Designing an antibody Fv against acyl carrier protein

The target was acyl carrier protein from Eubacteriales: MDRNEILNKLREIFSDKLKIVSNPEMVNESTNLSTDYNIDSMKVISLIVELEELFGISIDSEDITIETLTEVGKLITFIENGK

The starting Fv, numbered sequentially along each chain, was: VH: DVQLQESGPSLVKPSQTLSLTCSVTGDDISSSEDSWIRKFPGNRLEYMGFVVSRRLIYYNPSLKSRISITRDTSKNQYYLDLNSVTTEDTATYYCANNFLEYWGQGTLVTVSA VL: DIVLTQSPATLSVTPGNSVSLSCRASQSISTSLHWYQQKSHESPRLLIKYANELLSGIPSRFSGSGSGTDFTLSINSVETEDFGMYFCQQSRGFDQTFGGGTKLEIK

Every structure and every effect on binding below was computed, and none was measured.

Honestly, the light Y50H mutant looked like a step backward in predicted binding. In CDR-L2, the tyrosine had hydrogen-bonded to target D40 and rested against D40 and K43. Histidine kept the bond but lost the packing, and light-chain contacts with target M42 and I45 also slipped. The larger ring probably supplied more than a hydrogen bond.

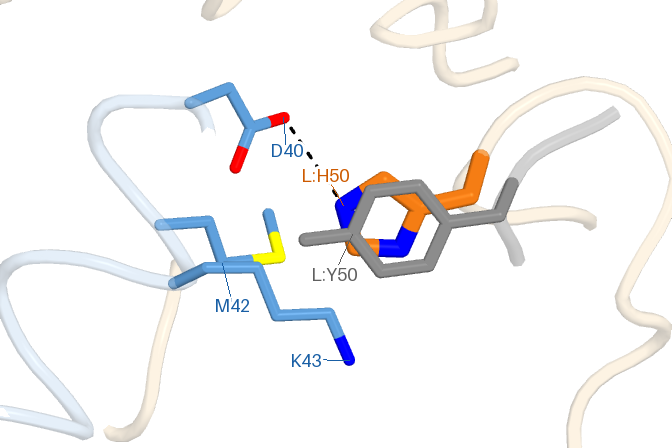
Light Y50H is shown near target D40, M42 and K43, with the old side chain gray, the new one orange and target residues blue. Throughout, dashed lines are the polar contacts of just the one model drawn; only those that persist from model to model count as bonds in the text.

For the heavy F99V variant, modelled binding was about the same as at the start. This CDR-H3 phenylalanine had covered target M42, I45 and S46, whereas valine reached only M42. A new hydrogen bond from light Q96 to target S41 may have compensated. The change was not kept.

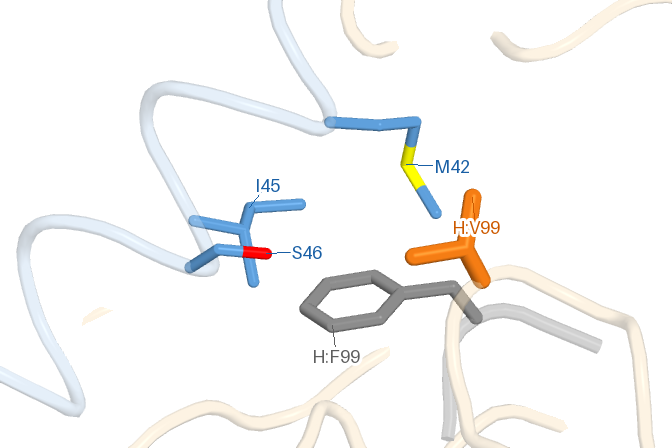
Heavy F99V is shown with target M42, I45 and S46.

Here's my read on light S32P + R92I + G93R: probably a loss in predicted affinity. Proline gave up the serine's hydrogen bond to target D40, and light 93 lost its backbone bond to target S41. Isoleucine settled against D40, but a hydrocarbon was probably poor compensation beside a carboxylate.

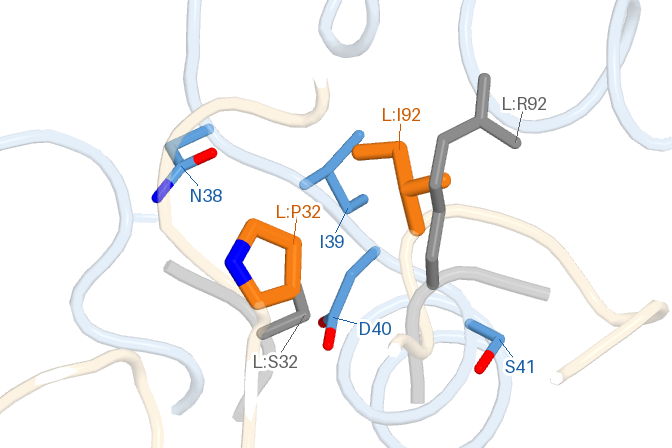
Light R92I and S32P are shown with target N38, I39, D40 and S41.

With heavy S31R + light Q96A, computed binding held, and neither change was kept. The arginine formed a salt bridge with target E53, which serine had only grazed, while alanine dropped a marginal contact with target S41. Heavy CDR-H2 gained contacts with target I59 and D60 but lost some with S61, so the effects may have cancelled.

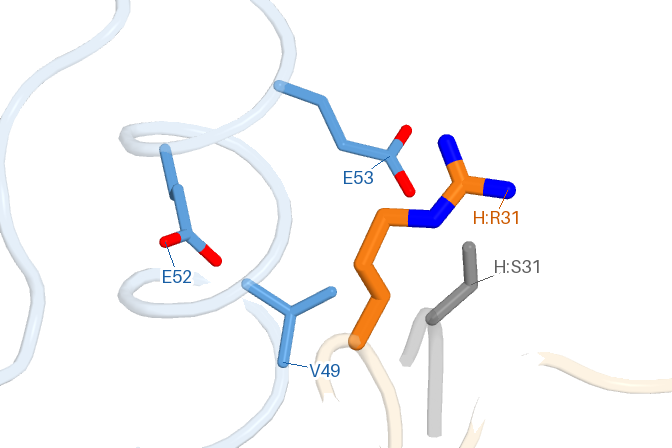
Heavy S31R is shown with target V49, E52 and E53.

The heavy L56F mutant honestly looked like an improvement in predicted binding, and it became the current lead. Leucine in CDR-H2 had touched target I48 and S61. Phenylalanine kept those and reached I59 and L69, suggesting that it filled this hydrophobic patch more completely.

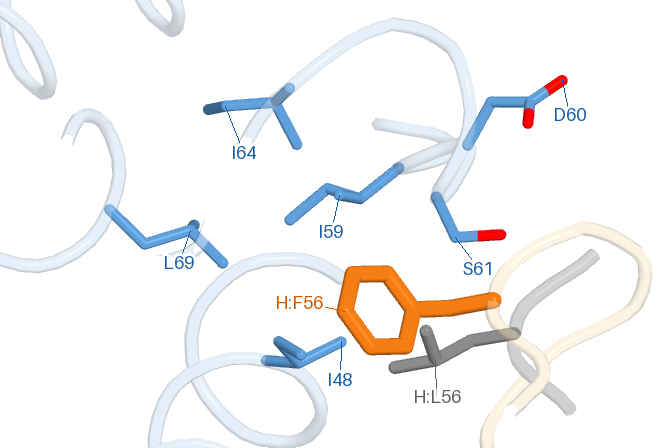
Heavy L56F is shown with target I48, I59, S61 and L69.

For heavy F56R + heavy F99L + light S30D, the interface was predicted to bind worse than the current lead. Arginine traded the ring's packing for a hydrogen bond to the target I64 backbone, and heavy R55 lost its bonds to target S61. Leucine held target M42 and I45 but not S46, while aspartate kept the bond to target N38 and added packing there. I suspect the charge beside the hydrophobic patch, though it was not tested alone.

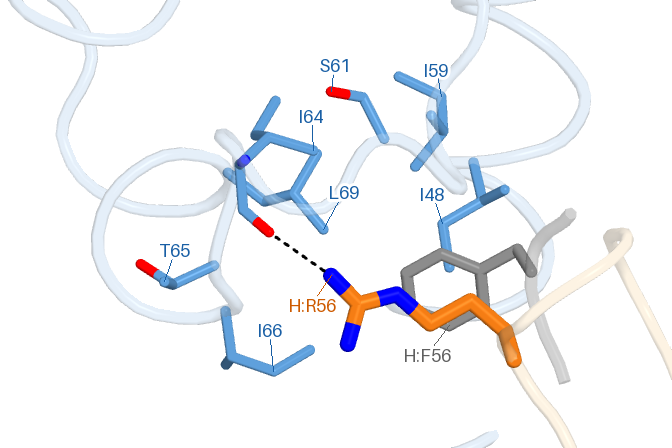
Heavy F56R is shown with target I48, I59, I64 and L69.

My read on heavy S32T + F56Y + I57R was a probable gain in computed affinity, making this the current lead. Tyrosine preserved the ring's contacts and added target D60. Heavy 57 went from skimming target S61 to bonding with it through its own backbone, and light R92 gained a bond to the target I39 backbone. Threonine lost a faint contact with target V49. The credit could not be divided among the changes.

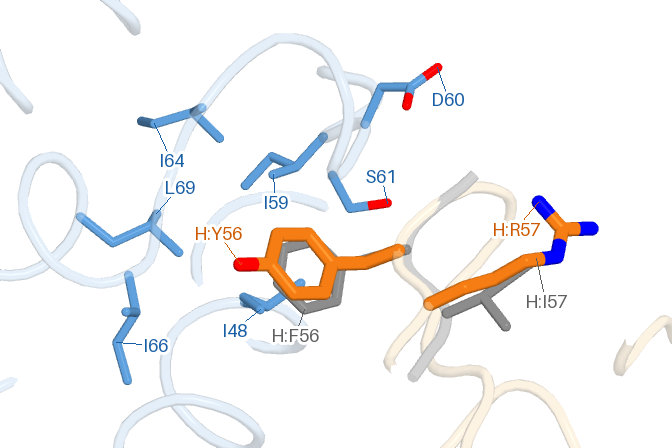
Heavy F56Y and I57R are shown with target I48, I59, D60, S61 and L69.

As for light R92K, predicted binding held, and the arginine stayed. Lysine in CDR-L3 retained the hydrogen bond to target N38 and the backbone pairing with S41. It missed the I39 backbone, so that bond seemed dispensable.

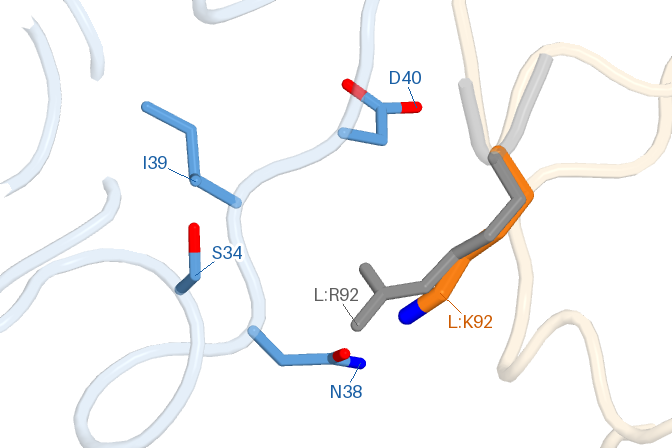
Light R92K is shown with target S34, N38, I39 and D40.

Honestly, heavy R55H + heavy R57Y + light S91L looked like a setback in the predictions. Histidine preserved the contacts with target D60 and S61, while tyrosine exchanged the backbone bond to S61 for a bond to target E62. Leucine kept the backbone bonds to target S41 but, lacking a hydroxyl, lost the bond to D40. Light H34 also let go of target M42. Disturbing this polar cluster was one plausible cause.

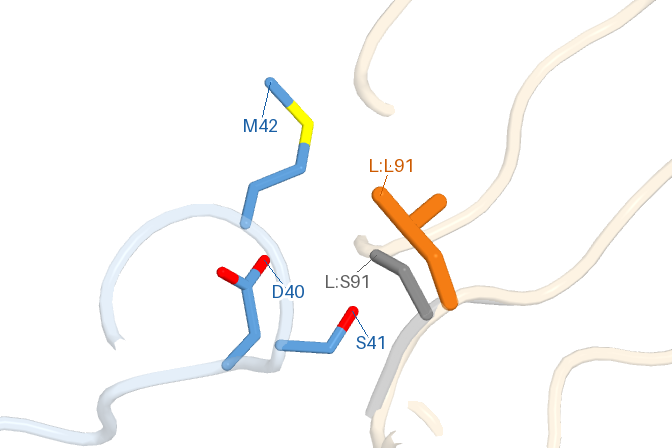
Light S91L is shown with target D40, S41 and M42.

For the heavy F99S + light R92F variant, modelled binding was weaker. In the current lead, heavy F99 lay against target M42 and I45, and serine kept only M42. At light 92, phenylalanine lost the hydrogen bonds to target N38, I39 and S41. Since valine at heavy 99 had earlier shed I45 without evident cost, I lean toward blaming the light-chain change.

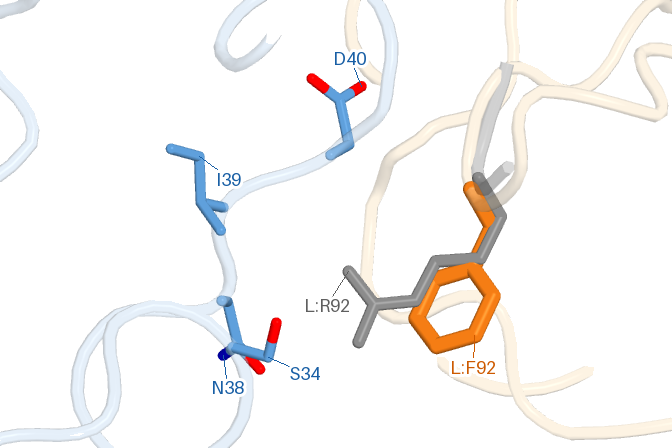
Light R92F is shown with target S34, N38, I39 and D40.

Here's how I read heavy F50N: probably a drop in predicted affinity. The CDR-H2 ring had pressed against target I45, which the smaller, polar asparagine hardly reached. Heavy R55 also lost its bonds to target S61, and heavy Y56 lost target I59. The ring may have both covered I45 and positioned the loop.

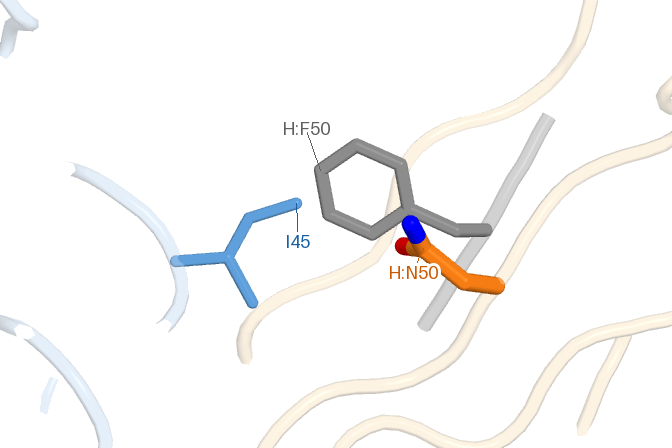
Heavy F50N is shown with target I45.

With heavy Y56D + light S32T + light S91G, predicted binding worsened sharply. The tyrosine had covered the patch around target I48, I59 and L69, and both serines had bonded to target D40. The variant could not be placed reliably on the target, so no new contacts explained the result. Weakening both regions at once was my best guess.

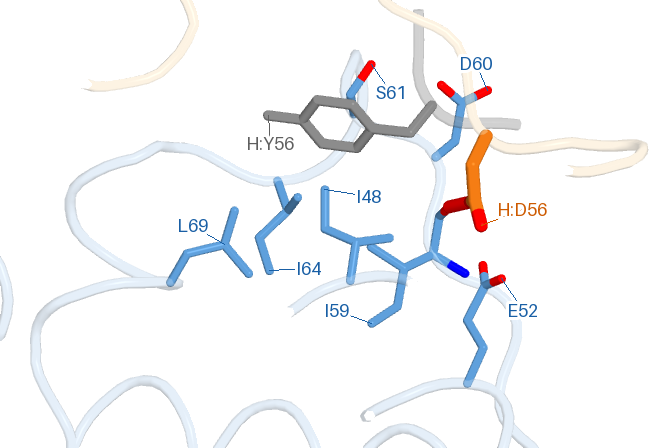
Heavy Y56D is shown with target I48, I59, D60 and L69.

Frankly, heavy R54K + Y56F + F99H looked like a wash for computed binding, and it was not carried forward. Lysine lost glancing contacts with target E52 and S58, and phenylalanine gave up target D60. Histidine kept target M42 and I45 and added a hydrogen bond to S46, perhaps offsetting the losses.

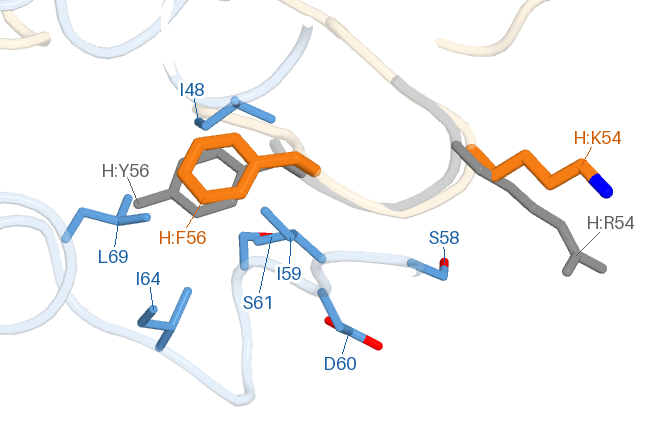
Heavy Y56F and R54K are shown with target I48, S58, I59 and D60.

For heavy S53A + light S32R, the interface was expected to bind much as before, so the current lead stood. Alanine still touched target E52 but lost the hydrogen bond, while heavy R54 engaged E52 and S58. The new arginine swapped the bond to target D40 for bonds to N38 and the S34 and I39 backbones. Meanwhile, bonds from heavy R55 to target S61 and from light R92 to target N38 disappeared, apparently an even trade.

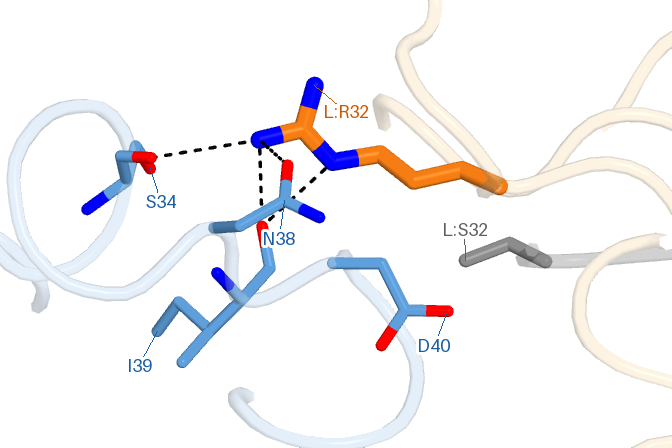
Light S32R is shown with target S34, N38, I39 and D40.

My take on heavy S53G + F99H was a probable gain in predicted affinity, and both changes were kept. Histidine again added a bond to target S46 while retaining M42 and I45. Glycine gave up the serine's bond and packing with target E52, and heavy R54 made a backbone bond to E52 and leaned on E52 and S58. Heavy R55 lost part of its bonding to target S61. Similar gains had appeared separately in neutral designs, so the combination, or glycine's backbone freedom, may have mattered.

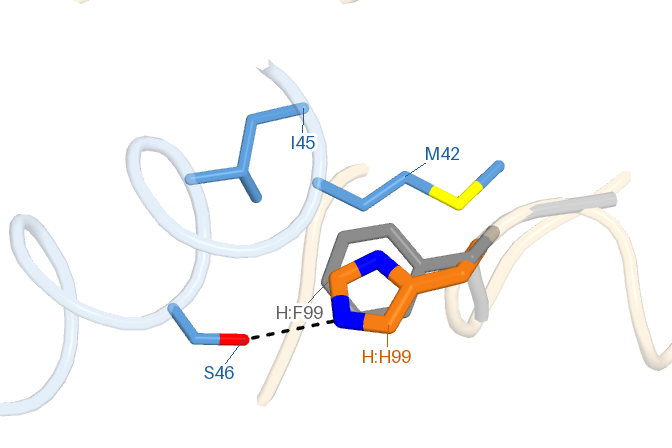
Heavy F99H is shown with target M42, I45 and S46.

That design was the best overall, with a confidently modelled interface and far better predicted binding than the start. It carried heavy S32T + S53G + L56Y + I57R + F99H and the original light chain: VH: DVQLQESGPSLVKPSQTLSLTCSVTGDDISSTEDSWIRKFPGNRLEYMGFVVGRRYRYYNPSLKSRISITRDTSKNQYYLDLNSVTTEDTATYYCANNHLEYWGQGTLVTVSA VL: DIVLTQSPATLSVTPGNSVSLSCRASQSISTSLHWYQQKSHESPRLLIKYANELLSGIPSRFSGSGSGTDFTLSINSVETEDFGMYFCQQSRGFDQTFGGGTKLEIK

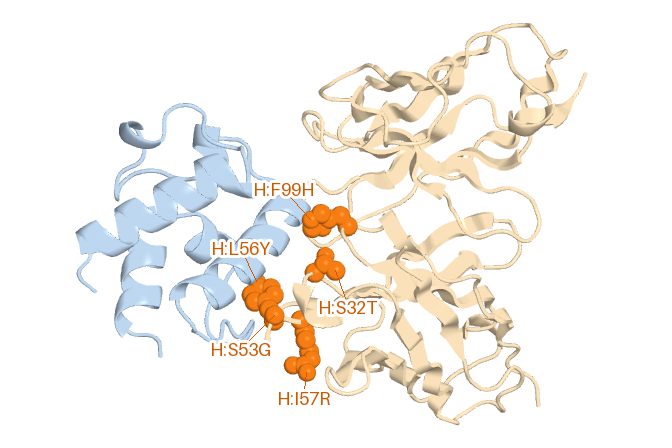
The final complex is shown with the target pale blue, the binder pale orange and side chains differing from the start as orange spheres.

The predictions favored an aromatic ring at heavy 56 over target I48, I59 and L69, phenylalanine at heavy 50 against target I45, and CDR-H2 backbone bonds to target E52, I59 and S61. Heavy 99 tolerated several side chains, with histidine spanning target M42, I45 and S46 in the best design, alongside glycine at heavy 53.

On the light chain, they favored keeping Y50 and S91 around target D40 and S41, G93 and F94 beside target S41, and hydrogen-bond donors at 32 (serine or arginine) and 92 (arginine or lysine). They disfavored replacing light Y50 with histidine or heavy F50 with asparagine. Designs with a charge at heavy 56 or nonpolar side chains at light 32, 91 or 92 also fared worse, although those changes always came with others.